Client: A tryptophan near the start of the target chain stands out in this site. The target is a LEA type 2 family protein from Halobacteriaceae, possibly just one domain of it.

Target sequence: MEWRRRRTVRACGLGALAALTGTAGCLDSPGSPLRVERVWLPKGGDATGQLSVQARIANPSASRASTDVYLYADVGDDTLVRREHVRVPADSTTVVAASFDVAYEEAITEDVGARADIHTG

My starting minibinder, 92 residues long: SRRQRRILNRVIRRTRRIVEREVRKAGGDQSPMFLRYLKLQAKRAFKKFLKQYDLSEEDKRSFRKEFNDNLAEIESVEEIQQYLKEVEELFQ

Backbone model:
């Protein structure tokens, strides 16, 4: 494979050793009023039998807010992700859902997990 | 081989189309979270498209590993776009 050689030519832009320990640990959105209240995997997946992840997003503030929600499904060693935009009215909650292109019945033969993160701009 | 190069060119081109679409939808998002999102989308697309071809499992695994390793070194949205463009050109 030749693409690695071309990448090393650009090493200064690709994090040559200057990997600051800028940890990616938990990504939180300072100043966002929105919170992930709960994340779950609906039994049987979505209506077509595909693996699905749902999250309840809470807005405890007095103002409507919106965000992008990143929904993750960990299936064995694979991580699947979708990005969904959500609007949440003041003092309320909204459920956001995503489906992944893998059958629920296939996915549950492995270790499955669900996660959600909020990124507000 | 020439056949494998054609397959890889087509797989990379399809993967690049998905990444470019996601970048357009994001309206200039450059956050680390979006970058991680793009990498996951690219890895999934590459795996999915590669499975459509009659290649040995050893070869598929090797190509996926190399692709994933290269993505791991990428630190910006512009870099992933440039990487996919360069790899596509490499396998023409």
């Amino acid at each position: 494979m030749e693409w690695r050689r071309r990448r090393t030519v650009r090493a200064c832009g690709l994090g040559a050793l200057a990997a600051l320990t800028g940890t990616a640990g938990c990504l939180d959105s300072p100043g966002s009023p929105l919170r992930v209240e709960r994340v779950w995997l609906p039994k049987g997946g979505d209506a077509t039998g595909q693996l699905s992840v749902q999250a309840r997003i809470a807005n405890p503030s007095a103002s409507r807010a919106s965000t992008d929600v990143y929904l993750y499904a960990d299936v064995g060693d694979d991580t699947l992700v979708r990005r969904e935009h959500v609007r949440v009215p003041a003092d309320s909650t909204t459920v956001v859902a995503a489906s992944f292109d893998v059958a629920y019945e296939e996915a549950i033969t492995e270790d499955v997990g669900a996660r959600a993160d909020i990124h507000t701009g | 081989s020439r056949r494998q190069r054609r397959i890889l060119n087509r797989v990379i081109r399809r993967t690049r189309r998905i990444v470019e679409r996601e970048v357009r939808k994001a309206g200039g998002d450059q956050s680390p979270m979006f970058l991680r999102y793009l990498k996951l989308q690219a890895k999934r697309a590459f795996k999915k498209f590669l499975k459509q071809y009659d290649l040995s499992e050893e070869d598929k695994r090797s190509f996926r590993k190399e692709f994933n390793d290269n993505l791991a070194e990428i630190e910006s949205v512009e870099e992933i776009q440039q990487y996919l463009k360069e790899v596509e050109e490499l396998f023409q």

How do they meet?

Consultant: That tryptophan, Trp3, sits in a loop against the binder's third and fourth helices. The binder's second helix lies along target strands carrying Tyr70, Tyr72 and Asp78 through Arg83. All structures and outcomes here are computed, not measured. Mutations always name binder residues, and the partners they touch belong to the target.

Client: The first trial combines Lys25 to Arg, Lys48 to Arg and Val87 to Thr. Lys25 grazes Arg83, Lys48 forms a salt bridge with Asp101, and Val87 rests on Trp3. Does this improve binding?

Consultant: No, it's predicted to be roughly neutral. The pose shifts, Arg48 keeps the bridge, and Arg25 and Thr87 make no lasting contact. Either positive side chain seems to suit Asp101. The starting sequence remains the working design.

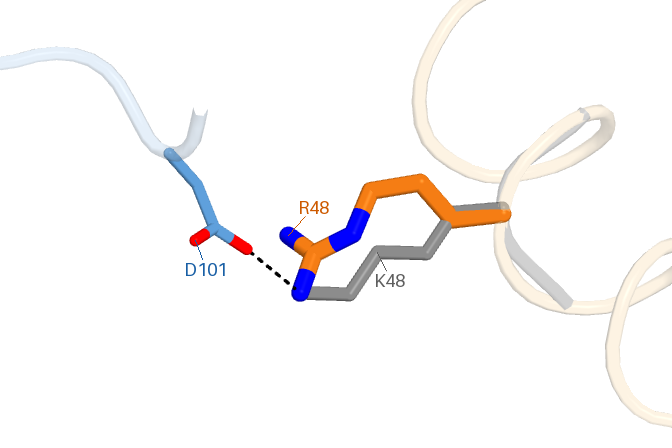
Lys48 to Arg beside target Asp101, with the old binder overlaid on the new pose; old side chains are gray, new ones orange and target residues blue. Dashes in these pictures mark polar contacts in a single prediction; a bond that most other predictions lack is treated as absent in the text.

Client: Take Glu22 to Tyr, Lys47 to Arg and Glu66 to Trp. Glu22 has no steady partner, Lys47 pairs with Asp78, and Glu66 touches Met1 and Trp3. Would these damage the interface?

Consultant: Yes, predicted binding suffers badly. No reliable pose emerges, so I can't describe new contacts or single out a mutation. All three are dropped.

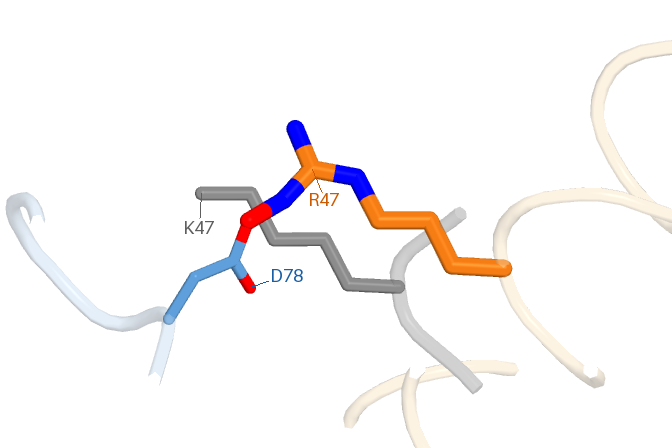
Lys47 to Arg, with target Asp78.

Client: Gln41, in the second helix, hydrogen-bonds to the backbone of Val81. Could Gln41 to Arg cost the binder some grip?

Consultant: No, the modelled grip tightens greatly, and this becomes the working design. In a shifted pose, Arg41 packs against Val81 and Arg82. The binder's Glu86 also reaches Trp3, while its Met33 leaves Ile118. Arginines can stack their flat guanidinium ends despite sharing a charge, which may explain the gain.

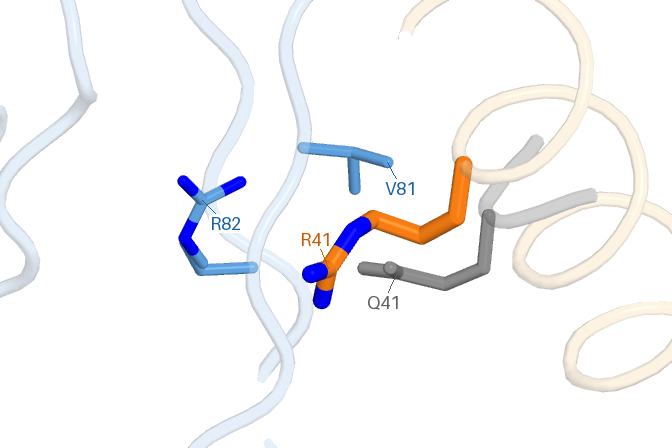
Gln41 to Arg, with target Val81 and Arg82.

Client: With Arg41 lying on Val81 and Arg82, what would you expect from Arg41 to Lys?

Consultant: Probably much weaker binding. The pose moves, and the binder's Tyr83 and Glu86 leave Trp3. Lys41 still touches Val81, but its charge sits near Arg82 without packing against it. That suggests arginine's shape matters more than its charge, so Arg41 stays.

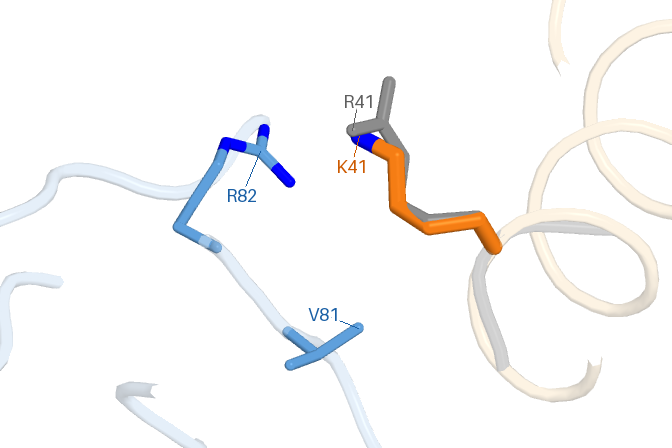
Arg41 to Lys near target Val81 and Arg82, with the old binder overlaid on the new pose.

Client: Tyr37, a helical turn away, contacts Tyr70, Val81, Arg82 and Arg83. If the binder carried Tyr37 to Lys, would binding get stronger?

Consultant: No, it's predicted to weaken sharply, with no dependable pose. Lysine presumably can't replace the ring's broad packing surface, and it brings positive charge toward two target arginines. Tyr37 stays.

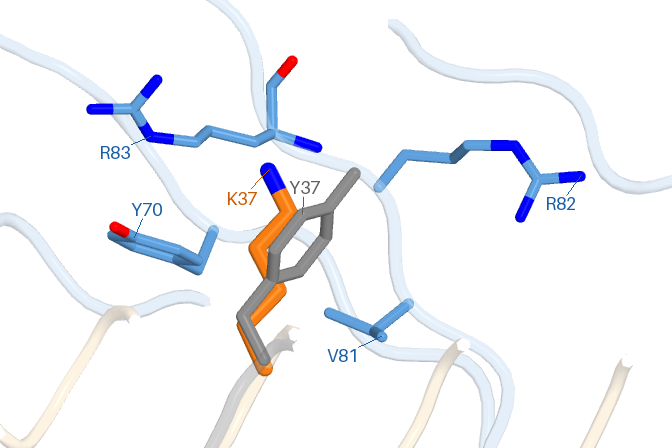
Tyr37 to Lys, overlaid on the earlier pose, with target Tyr70, Val81, Arg82 and Arg83.

Client: Next are Arg17 to Gln, Gln30 to Lys and Arg44 to Glu. The first two lack steady contacts; Arg44, in the second helix, packs on Leu80 and bridges to Asp78 and Asp101. Does the set strengthen binding?

Consultant: Yes, it strengthens predicted binding, and all three enter the working design. Glu44 keeps Leu80 and forms a salt bridge with Arg82, while Gln17 and Lys30 stay unengaged. A negative charge there may ease the repulsion between Arg82 and the binder's Arg41, though this trial doesn't isolate it. The pose shifts and the binder's Tyr83 and Glu86 leave Trp3, so those contacts look dispensable.

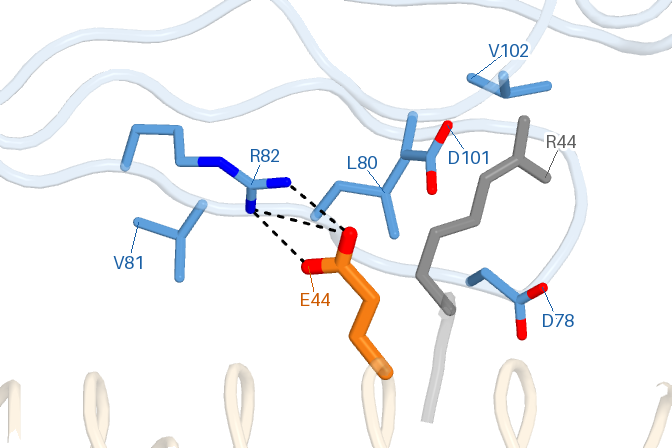
Arg44 to Glu, with target Asp78, Leu80, Arg82 and Asp101 among the residues drawn.

Client: Consider Tyr37 to Phe, Arg41 to Glu and Val87 to Ala. Tyr37 covers Tyr70 and Val81 through Arg83, Arg41 meets Val81 and Arg82, and Val87 touches Trp3. Do they improve binding?

Consultant: No, they make predicted binding far worse and are discarded. Phe37 keeps the ring's partners, Ala87 loses Trp3, and the binder's Met33 regains Ile118. Glu41 makes a salt bridge to Arg82 but gives up the packing. That may be a poor trade, although the three effects can't be separated here.

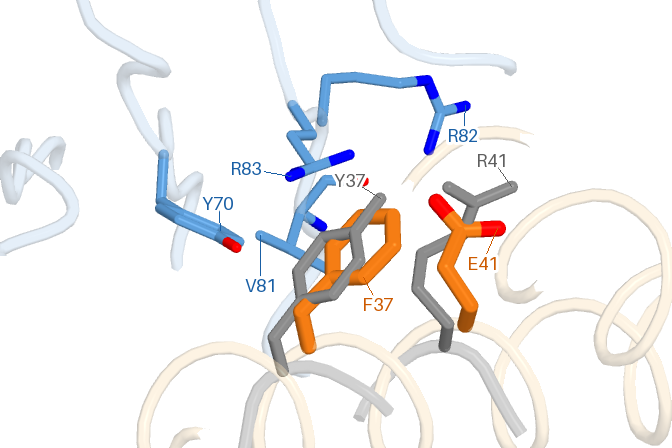
Tyr37 to Phe and Arg41 to Glu, with target Tyr70, Val81, Arg82 and Arg83.

Client: Ile74 sits in a loop without a steady partner. Can you tell me whether Ile74 to Val damages the interface?

Consultant: It doesn't; binding likely holds. Valine makes no lasting contact either, so the lost carbon probably matters little. The working design is unchanged.

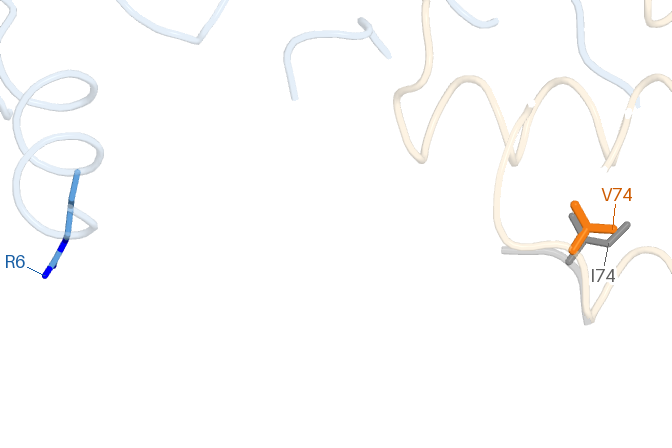
Ile74 to Val, with target Arg6.

Client: Val87 leans on Trp3 from the fourth helix. Could Val87 to Leu loosen the grip?

Consultant: No, the computed grip stays as before. Leucine loses steady contact with Trp3, as threonine did, so this contact seems to contribute little. Val87 remains.

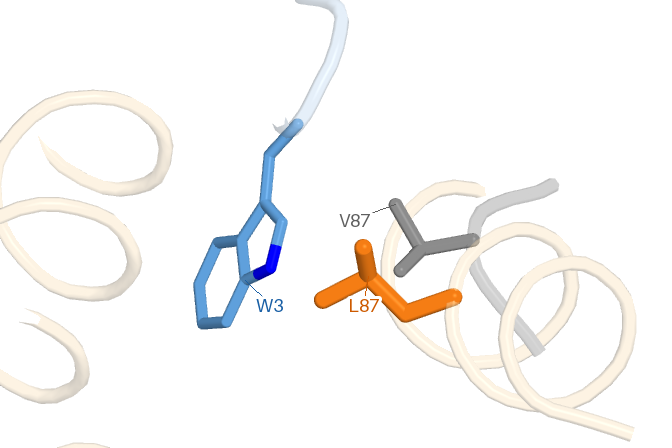
Val87 to Leu, with target Trp3.

Client: Arg5 has no regular partner, Asp29 pairs with Arg83, and Glu44 meets Leu80 and Arg82. What should Arg5 to Met, Asp29 to His and Glu44 to Gln do to binding?

Consultant: Probably weaken it greatly, and the pose becomes uncertain. Removing two negative charges that face target arginines is a plausible cause, but no single mutation can be blamed. None is kept.

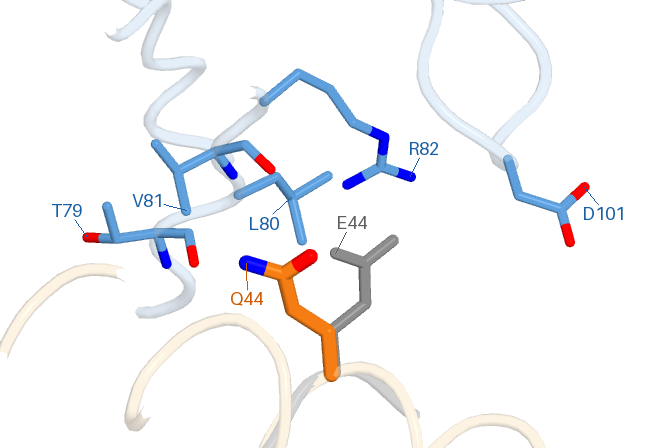
Glu44 to Gln, overlaid on the earlier pose, with target Thr79 through Arg82 and Asp101.

Client: Pro32 lacks steady contacts, Leu40 packs on Tyr72, Thr79 and Val81, and Phe91 on Met1 and Trp3. With Pro32 to Tyr, Leu40 to Val and Phe91 to Trp, would binding get stronger?

Consultant: No, the prediction is much weaker, so these are dropped. In a shifted pose, Val40 trades Tyr72 for Leu80, Trp91 keeps only Met1, and Tyr32 finds no partner. The binder's Glu66 gains Met1, but Arg41 comes off Arg82. Valine's shorter reach and the lost packing could each contribute.

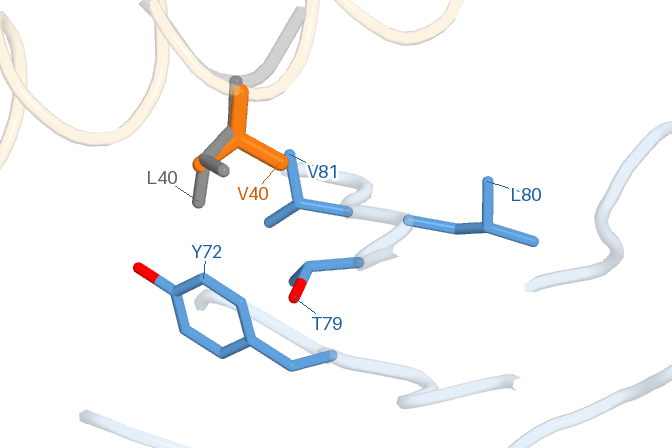
Leu40 to Val, with target Tyr72, Thr79, Leu80 and Val81.

Client: Asp69, in the third helix, has no steady target contact. Does Asp69 to Lys strengthen binding?

Consultant: No, predicted binding stays about the same. Lysine is also out of contact, probably too distant for the charge reversal to matter. Asp69 stays.

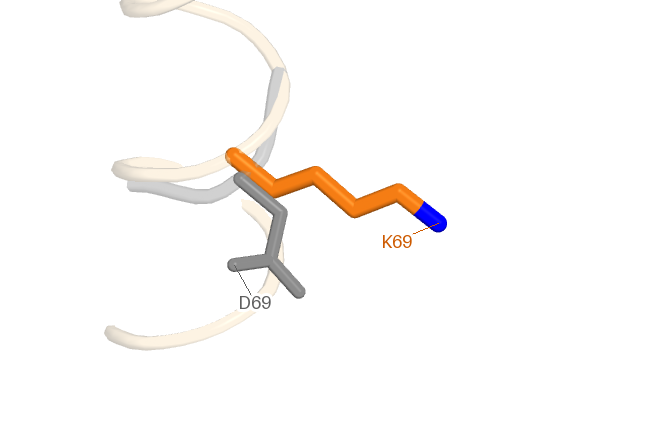
Asp69 to Lys, with no target residue close enough to draw.

Client: Glu66 touches Trp3, Glu75 brushes Cys12, and Glu86 has no steady partner. Do Glu66 to Phe, Glu75 to Tyr and Glu86 to Ala improve binding?

Consultant: No, the modelled effect is roughly neutral. The pose shifts, and none of the new side chains holds onto the target. These glutamates seem peripheral, and the working design stands.

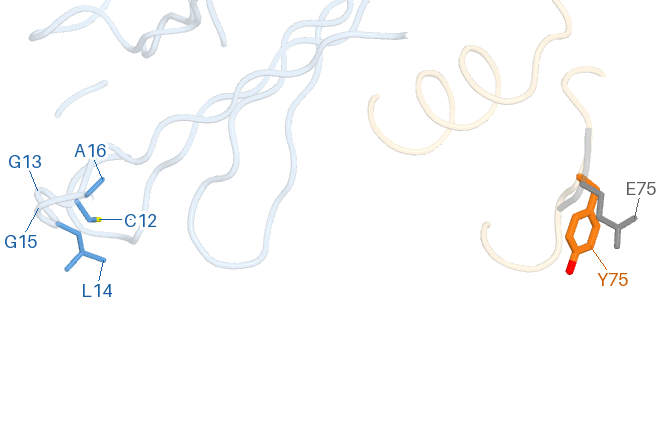
Glu75 to Tyr, with target Cys12 through Ala16.

Client: Would Tyr37 to Phe alone damage the interface, given that ring's contacts with Tyr70 and Val81 through Arg83?

Consultant: No, binding likely holds. Phenylalanine keeps all four partners, although the binder's Arg41 slips off Val81. The ring appears to matter more than the hydroxyl. This also points toward Glu41, or possibly Ala87, in the earlier triple mutation. With no gain, Tyr37 stays.

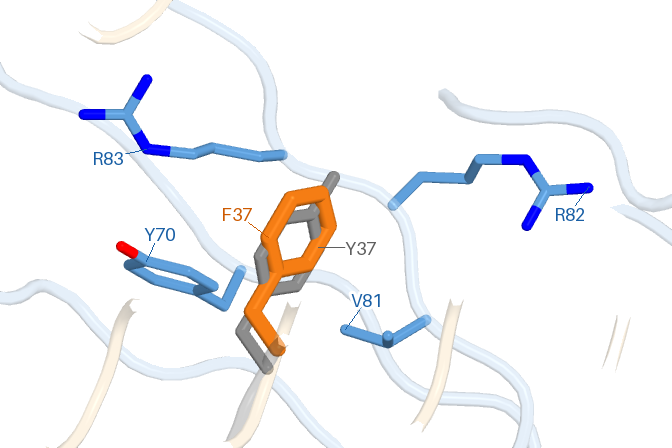
Tyr37 to Phe, with target Tyr70, Val81, Arg82 and Arg83.

Client: Arg5, in the first helix, makes no lasting contact. Could Arg5 to Lys cost some grip?

Consultant: No, the predicted grip is about the same. Lysine keeps the charge and only skims Met1, probably too lightly to matter. It isn't carried forward.

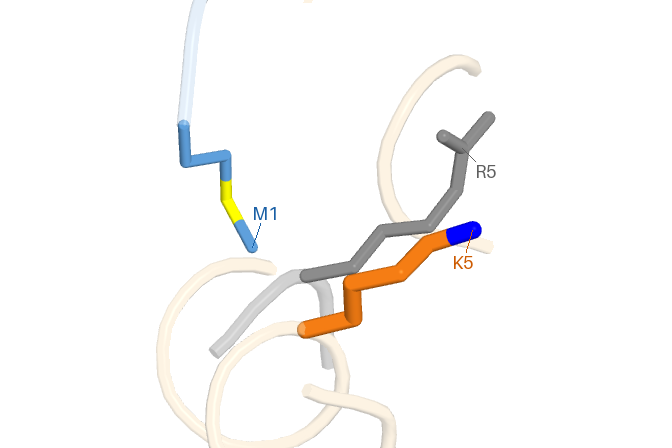
Arg5 to Lys, with target Met1.

Client: Gln4 and Asn9 lack steady partners, while Met33 packs on Tyr70, Asp117 and His119. What do you expect from Gln4 to Ala, Asn9 to Arg and Met33 to Glu?

Consultant: Probably a large loss of binding, so none is kept. The pose shifts, Glu33 retains only His119, and Ala4 and Arg9 remain unengaged. Swapping a hydrophobic side chain for a negative one near Asp117 is the likeliest cause, though it isn't tested alone.

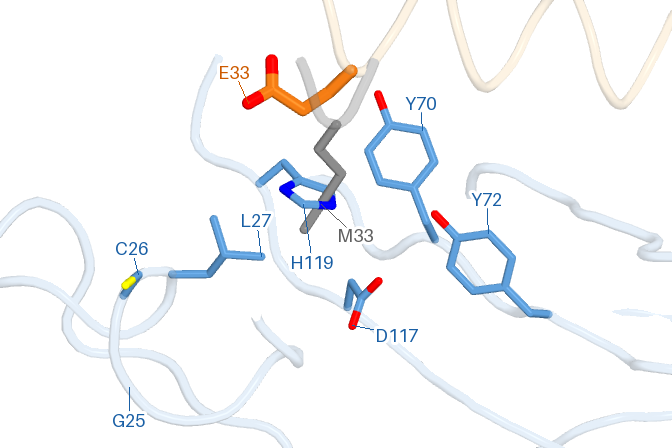
Met33 to Glu, with target Tyr70, Tyr72, Asp117 and His119 among the residues drawn.

Client: The binder's Asn70 lightly touches Trp3, Arg4 and Arg5 of the target. If it carried Asn70 to Tyr, would binding get stronger?

Consultant: No, computed binding stays about the same. The new ring merely grazes Arg6, apparently adding no useful packing. Asn70 remains.

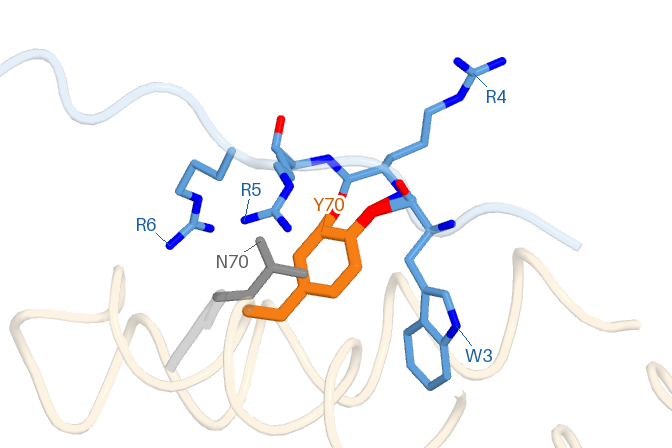
Asn70 to Tyr, with target Trp3 through Arg6.

Client: Which design comes out best overall?

Consultant: The one carrying Gln41 to Arg, Arg17 to Gln, Gln30 to Lys and Arg44 to Glu. It is predicted to bind far better than the start, with a confidently modelled interface.

Final sequence: SRRQRRILNRVIRRTRQIVEREVRKAGGDKSPMFLRYLKLRAKEAFKKFLKQYDLSEEDKRSFRKEFNDNLAEIESVEEIQQYLKEVEELFQ

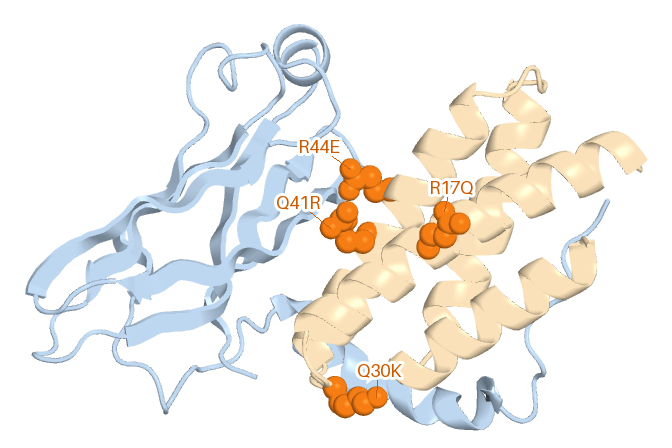
The final complex, with the target pale blue, the binder pale orange and side chains that differ from the start as orange spheres.

Client: So what does this target want from a binder?

Consultant: The predictions favor a helix laid along the target's strands. The clearest preferences are an aromatic ring at binder position 37, against Tyr70 and Val81 through Arg83, and arginine at 41, against Arg82. Lysine is strongly disfavored at both.

Combined mutations give less certain support to Met33 and Leu40 for hydrophobic packing, and to Asp29 and Glu44 opposite the target's Arg83 and Arg82. Binder positions 47 and 48 supply positive charges for Asp78 and Asp101. Target Trp3 is surrounded by the binder's Phe46, Phe67 and Phe91, while changes nearby at 70 and 87 offer no predicted gain.

The predictions argue for avoiding glutamate at 33 or 41, a shorter side chain at 40, and removal of the acids facing the target's arginines. Above all, they favor keeping close packing along the strands, which a new salt bridge may not replace.